Editing a minibinder against a Kayfunavirus endonuclease domain protein

The target is the PD(D/E)XK endonuclease domain-containing protein from Kayfunavirus.

Target sequence: MDQRGKNAIDGKSQHFTGAASELYVSYRLTAKGHQVFLPAFTQSKADLVVDIDGTLTRVQVKTGTKLKNCNSIQVRLGGCGKPTYSPGDIDLLAVVYQDCLWLIPFTEEVRVKTSMCINLTSDKKYGQFKQE

Starting binder: GRPLTRQERALLGLARAAFRRLERMGALEAYPELREFFRQAREIIRGAGRRRRAAEMLRAIRDPDFEFPPDPSVRALATVLHASLVDFLERRAQ

In silico complex, binder last:
Amino acid sequence: MDQRGKNAIDGKSQHFTGAASELYVSYRLTAKGHQVFLPAFTQSKADLVVDIDGTLTRVQVKTGTKLKNCNSIQVRLGGCGKPTYSPGDIDLLAVVYQDCLWLIPFTEEVRVKTSMCINLTSDKKYGQFKQE
Amino acid sequence: GRPLTRQERALLGLARAAFRRLERMGALEAYPELREFFRQAREIIRGAGRRRRAAEMLRAIRDPDFEFPPDPSVRALATVLHASLVDFLERRAQ
């Protein structure tokens, strides 16, 4: 009982949520038959690399945050009006919310954003990237 | 039985990673309602080379009777553990 509340209070829940999302994405890609490579230590923006039919793809994993009063999640990509990513940092953005996964091509349009929103039921722009 | 395929090895590796994380965060002690699931998961992970029991083990874990834990990290890791083991056993049982 108290251990669960204690873990939630001291902020370790946020770290484990990120690591859990990376393992979840790794599972989903593995289940599709793709080979996943995890970095031994942090050295770039990519959280993992996946081999998709012979093409090595740099993947950034982001956990979506549910927006209040609407059926959408927000994904942060940059801060203070400035994008975080340089060209060539990332090829694919993997967004996780609960058990949902989107695999979004990291195009120039996406790279320069500081945030994006995804409607959970009917997103016209990103819905096509939602994985079954 | 036959040797594990690359897919089976990867799924088992993911299950082990999720299980070790749940152990380190104390989830095995914190959620007694998941005790039987964790026992079954450990048995599958430790017995991964024994193909002849795969169908039996799959029937035991496929539809777990545990409730979704409220802690987001535990929920996510338990989901990865369960999904990886079910997928592993389905392939192993062919």

All structures and outcomes here come from computed predictions, not from measured affinities.

Q: Step 1 makes the binder edits D71Y and V80M. Loop residue D71 grazes target S13, and V80 in helix 4 rests against target L23 and Y24. Is the variant predicted to bind less well than the starting design?

A: Yes, less well. The binder shifts, Y71 finds no stable partner, and M80 reaches only what valine did. Binder S73 also leaves target F16, suggesting that the added bulk disturbs the fit. The starting design remains the current lead.

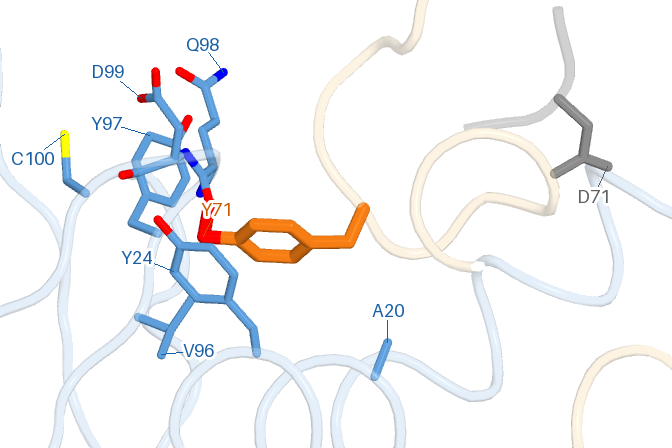
D71Y near target A20, Y24 and V96 to C100, with the old binder overlaid on the new pose, the old side chain gray, the new one orange and target residues blue. Throughout, dashed lines are the polar contacts of just the one model drawn; some don't hold up in repeat predictions, and the text doesn't count them.

Q: Step 2 tries A30W and L77N. Binder A30, in a loop, brushes target R4, while L77 in helix 4 covers target A20. Does this improve predicted binding?

A: No, it is a regression. W30 makes no lasting contact, N77 only skims target L23, and the pose moves. A polar amide is probably a poor substitute for leucine against the methyl group of target A20, though W30 may share the blame.

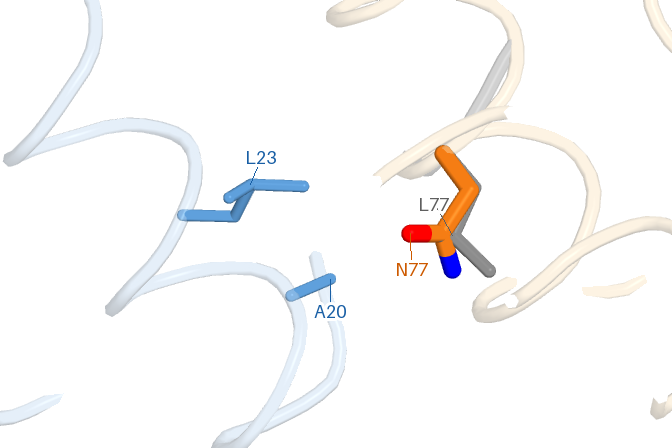
L77N beside target A20 and L23, with the old binder overlaid on the new pose.

Q: Step 3 combines L14Q and D87E. Binder L14, in helix 1, lies against target S26, Y27 and T30; D87, in helix 4, lightly touches target Y27 and A31. How is the computed favourability of binding affected?

A: It drops steeply. No reliable pose emerges, so there are no new contacts to read. A plausible cause is the cost of burying a polar glutamine where leucine meets the ring of target Y27.

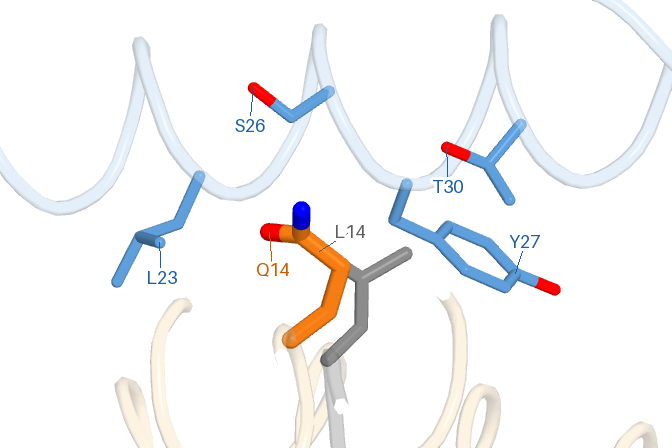
L14Q among target L23, S26, Y27 and T30.

Q: Step 4 makes A10E, E33Q and S84N. In the binder, A10 (helix 1) grazes target T30, E33 (helix 2) forms a salt bridge with target R4, and S84 (helix 4) grazes target Y27. Do the edits cost any predicted binding?

A: Yes, some is lost. E10 and N84 press closer to target T30 and Y27 respectively, but neutral Q33 cannot keep the salt bridge. The pose shifts, and binder L14, A17 and M25 lose packing, which may outweigh the gains.

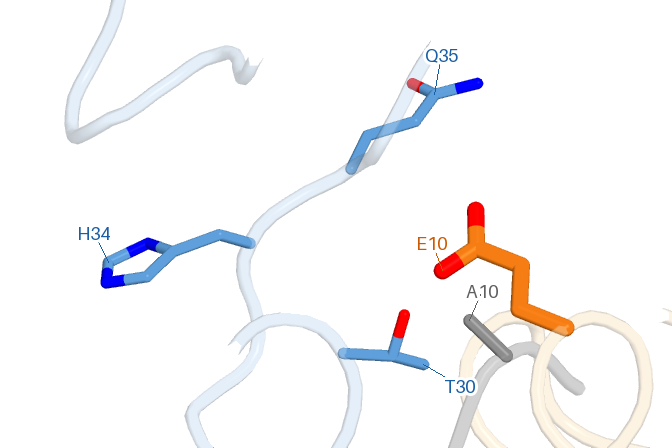
A10E near target T30, H34 and Q35.

Q: Step 5 introduces A17F, M25W and A83I. On binder helix 1, A17 meets target L23 and M25 meets target F16; on helix 4, A83 meets target Y27. For modelled binding, is this an upgrade or a downgrade?

A: A large downgrade. F17 adds target L38 and I83 adds target Y24, but W25 has no stable partner. The binder moves, losing hydrogen bonds to target T17 and the backbone of target T30. The bigger side chains probably cannot all fit the original pose.

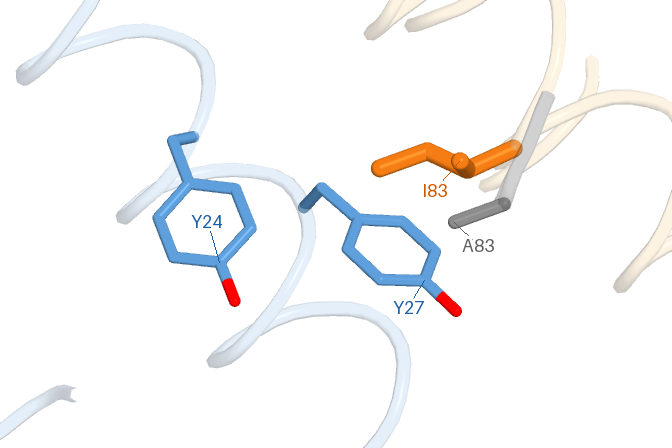
A83I beside target Y24 and Y27.

Q: Step 6 pairs Q7W with S84L. Binder Q7, in helix 1, hydrogen bonds to the backbone of target T30, and S84 just reaches target Y27. Is the variant expected to bind more tightly than the current lead?

A: No, less tightly. W7 and L84 lean on those same residues, but the hydrogen bond goes, and helix 1 loses packing as the pose changes. Glutamine's amide may position this helix in a way that a bulky ring does not.

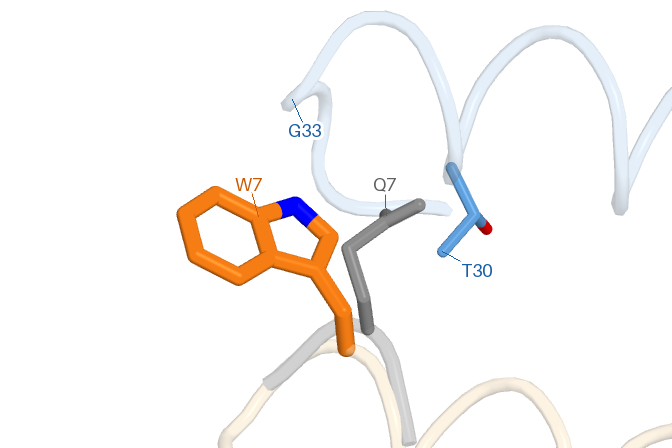
Q7W near target T30 and G33, with the old binder overlaid on the new pose.

Q: Step 7 makes S73T and A83G in binder helix 4. S73 touches target F16 and hydrogen bonds to target T17 and the backbones of target S13 and T17. A83 rests on target Y27. Is the variant predicted to bind less well than the current lead?

A: No, it is predicted to bind better, and both edits carry forward. T73 keeps serine's contacts except the bond to the target T17 backbone, while G83 nearly lets go of target Y27. Binder L14, R24 and V80 gain target L23, F16 and Y27 respectively. Threonine preserves the hydroxyl and glycine may let the helices settle closer, but neither edit is tested alone.

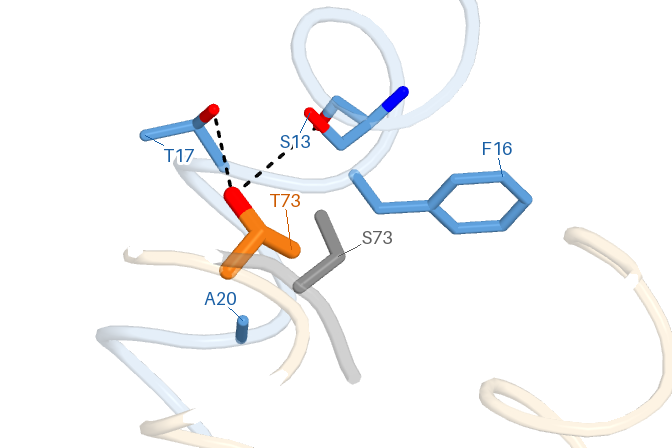
S73T among target S13, F16, T17 and A20.

Q: Step 8 tries A10G and S84A. Binder A10 grazes target T30, and S84 now sits against target Y27. Is this an improvement in predicted binding?

A: No, a regression. Both positions keep their contacts, while binder R6 gains target Q35 and binder R24 loses target F16. The contacts do not clearly explain the result.

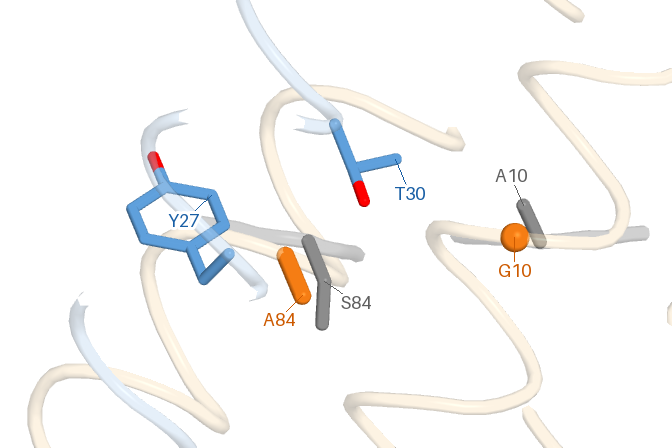
S84A and A10G with target Y27 and T30.

Q: Step 9 makes L14I and R24N in binder helix 1. L14 nestles among target L23, S26, Y27 and T30, and R24 lies against target F16. What happens to the computed favourability of binding?

A: It goes down. I14 loses target L23 but keeps the rest, and N24 has no lasting contact. Asparagine is probably too short to reach the ring of target F16, although isoleucine's different shape may also matter.

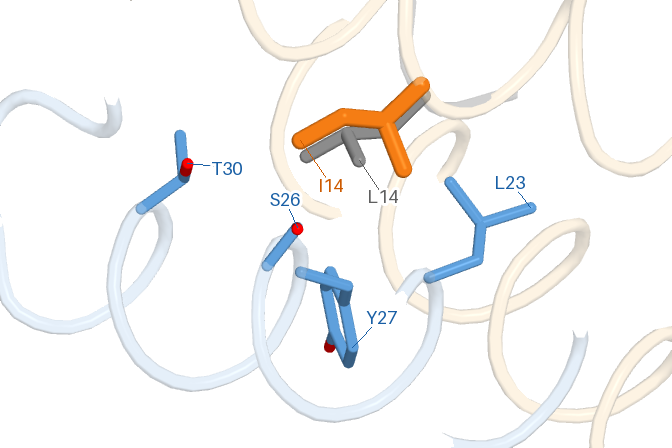
L14I beside target L23, S26, Y27 and T30.

Q: Step 10 combines L14I, D71E and T73V. Binder L14 has the same neighbours as before. D71 hydrogen bonds to target S13, near the like charge of target D10. T73 touches target F16 and hydrogen bonds to target T17 and the target S13 backbone. Is there a cost in predicted binding?

A: Yes, there is. I14 loses target S26, and E71 loses its hydrogen bond while staying near the repelling charge. V73 touches target F16 and T17 but has no hydroxyl to bond with, and binder R24 leaves target F16. The missing hydrogen bonds are a likely cause.

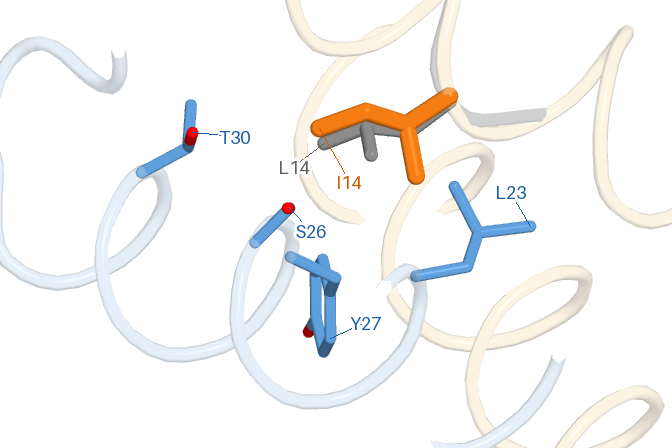
L14I with target L23, S26, Y27 and T30.

Q: Step 11 makes R75M and S84G in binder helix 4. R75 brushes target Q98, and S84 rests on target Y27. Is modelled binding upgraded or downgraded?

A: Neither; it is roughly a sideways move, and the current lead stays. M75 settles against target Q98 and D99, and binder T79 gains target Y24, but G84 hardly reaches target Y27. The gains and the loss may cancel.

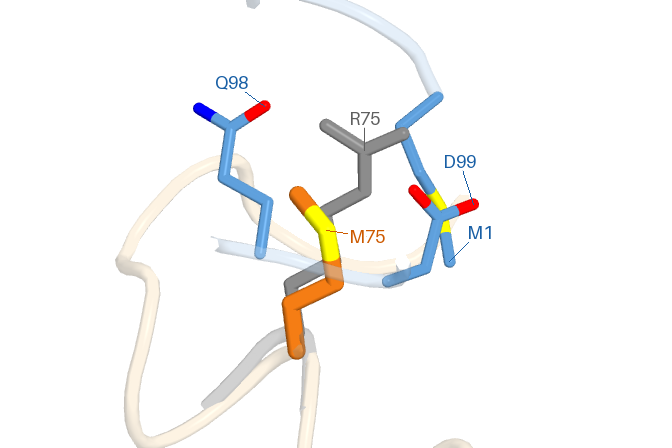
R75M near target M1, Q98 and D99.

Q: Step 12 introduces Q7L, Y31K and G83M. Binder Q7 hydrogen bonds to the target T30 backbone, loop residue Y31 lies against target K6 and I9, and G83 grazes target Y27. Is binding expected to be tighter than the current lead's?

A: No, far less tight. L7 touches target T30 without the hydrogen bond, K31 has no stable partner, and M83 meets target Y24 and Y27 in a shifted pose. The echo of step 5 suggests that bulk at binder position 83 displaces the helices, though other edits accompany it both times.

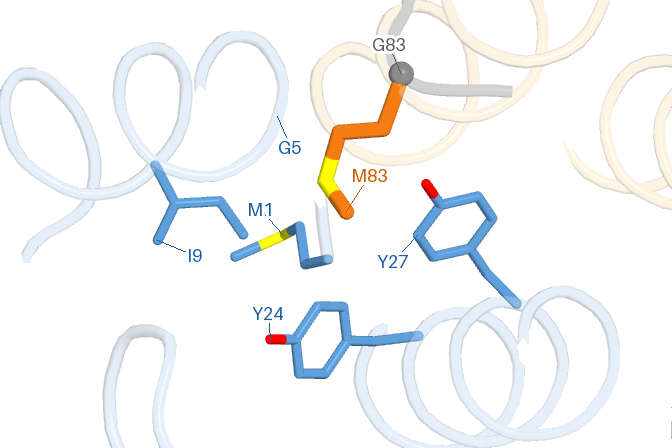
G83M near target I9, Y24 and Y27, with the old binder overlaid on the new pose.

Q: Step 13 makes L14V, A17R and A76L. Binder L14 contacts target L23, S26, Y27 and T30; A17 meets target L23; and A76, in helix 4, skims target A20 and Y24. Is the variant predicted to bind less well than the current lead?

A: No, better, and all three edits carry forward. V14 keeps only target Y27, R17 holds target L23, and L76 fits against target A20 and Y24. The backbone of binder G83 also hydrogen bonds to target Y27. Leucine plausibly fills nonpolar space that alanine leaves empty, but the credit belongs to the set.

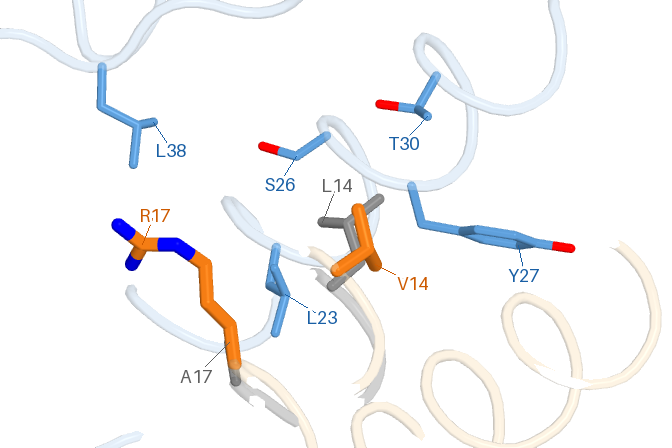
L14V and A17R with target L23, S26, Y27, T30 and L38.

Q: Step 14 tries R17V and A18W in binder helix 1. R17 lies along target L23, which A18 only brushes. Does predicted binding improve?

A: No, it regresses sharply. W18 presses on target A19, E22 and L23, while V17 merely grazes target L38. The binder shifts, gaining a salt bridge from its R21 to target E22 but losing the hydrogen bonds made by its D71 and G83. Tryptophan may be acting as a wedge.

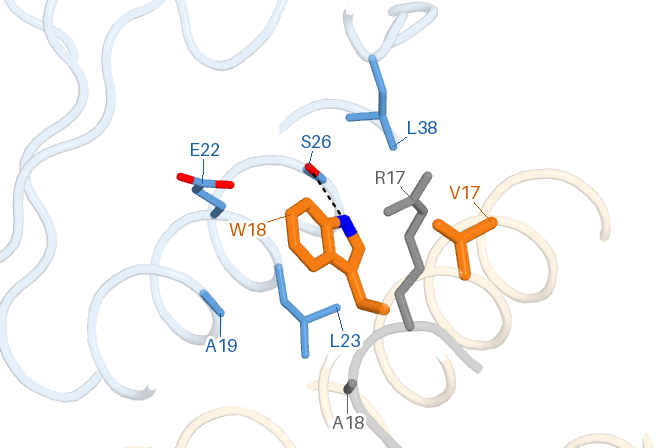
A18W and R17V with target A19, E22, L23, S26 and L38.

Q: Step 15 pairs A10G with D87E. Binder A10 grazes target T30, and D87 now hydrogen bonds to target Y27. How does the computed favourability of binding respond?

A: It goes up, and both edits join the current lead. G10 still grazes target T30, and E87 only brushes target Y27 and A31. Binder L11, V80 and G83 lose contacts with target Y27, while binder R6, Q7 and V14 gain target Q35, the A31 backbone and S26 respectively. Helix 1 may seat better, though the edited residues' own contacts do not explain why. These edits also appear in steps 3 and 8, so the surrounding sequence matters.

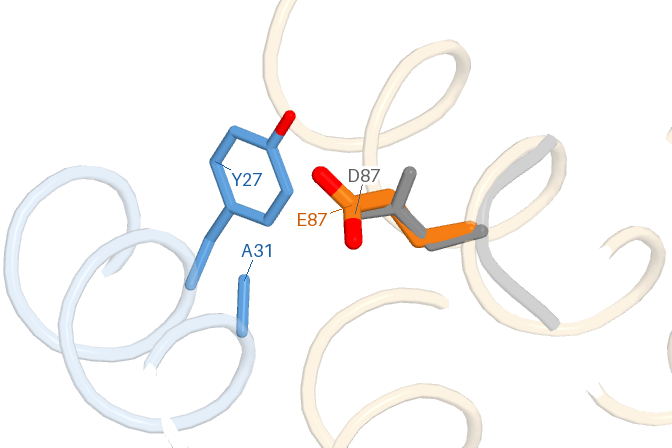
D87E beside target Y27 and A31.

Q: Step 16 makes R17N and R24K. Binder R17 rests on target L23, and R24 on target F16. Does this cost anything in predicted binding?

A: No, it holds about level, and the current lead is unchanged. Both positions keep their partners, and binder E33 gains a salt bridge with target K6. Lysine's long hydrocarbon stem probably serves much as arginine's does against the ring.

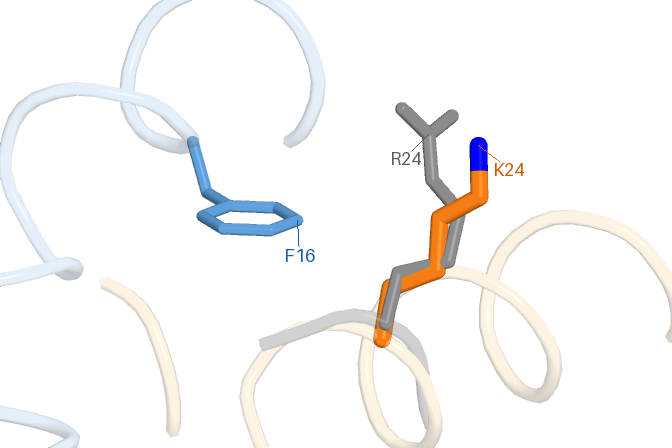
R24K beside target F16.

Q: Step 17 tries E33R and S84I. Binder E33 has no stable contact in the current lead, and S84 sits against target Y27. For predicted binding, is this an upgrade or a downgrade?

A: A downgrade. R33 finds no partner and I84 stays on target Y27. Binder V80 trades target L23 for Y27, while binder V14 gains target L23. The contacts offer no clear cause, though a positive charge may be unwelcome near target R4 and K6.

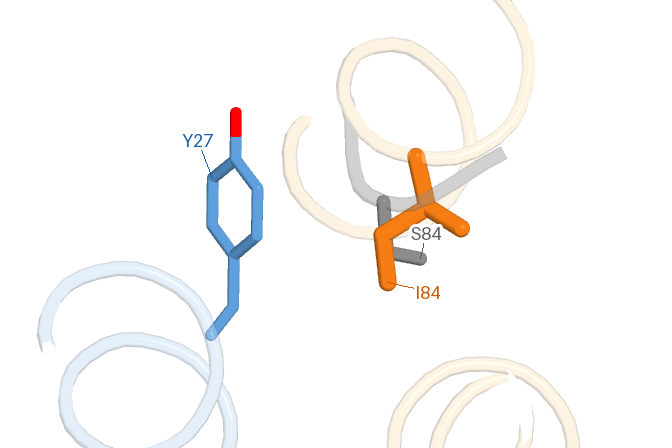
S84I beside target Y27.

The best design is that of step 15. It carries A10G, L14V, A17R, S73T, A76L, A83G and D87E, and is predicted to bind far better than the start, with a confidently modelled interface.

Final binder: GRPLTRQERGLLGVARRAFRRLERMGALEAYPELREFFRQAREIIRGAGRRRRAAEMLRAIRDPDFEFPPDPTVRLLATVLHGSLVEFLERRAQ

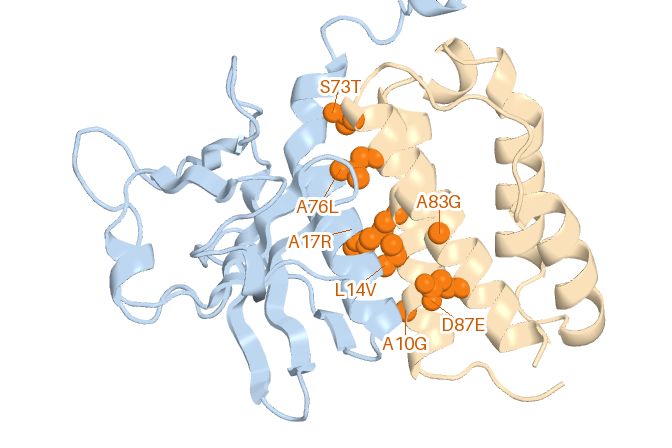
The final complex, with the target pale blue, the binder pale orange and side chains that differ from the start as orange spheres.

The predictions favor a binder that lays helices 1 and 4 along the target's helical face from S13 to A31. In the middle, they favor aliphatic side chains at binder positions 11, 14, 76, 77 and 80, covering target A20, L23, Y24, Y27 and T30. Long side chains at binder 21, 24 and 25 suit target F16, with arginine or lysine at 24. Binder 17 can meet target L23 with arginine or asparagine.

At the ends, they favor hydrogen bonding groups: binder R6 for target Q35, binder Q7 for the target T30 and A31 backbone, and binder D71 with a hydroxyl at 73 for target S13 and T17.

They disfavor designs with polar residues at binder 14 or 77, large aromatics at 7, 17, 18 or 25, bulk at 83 or 84, or no hydroxyl at 73. Because every step combines edits, these are trends rather than proven effects of single residues.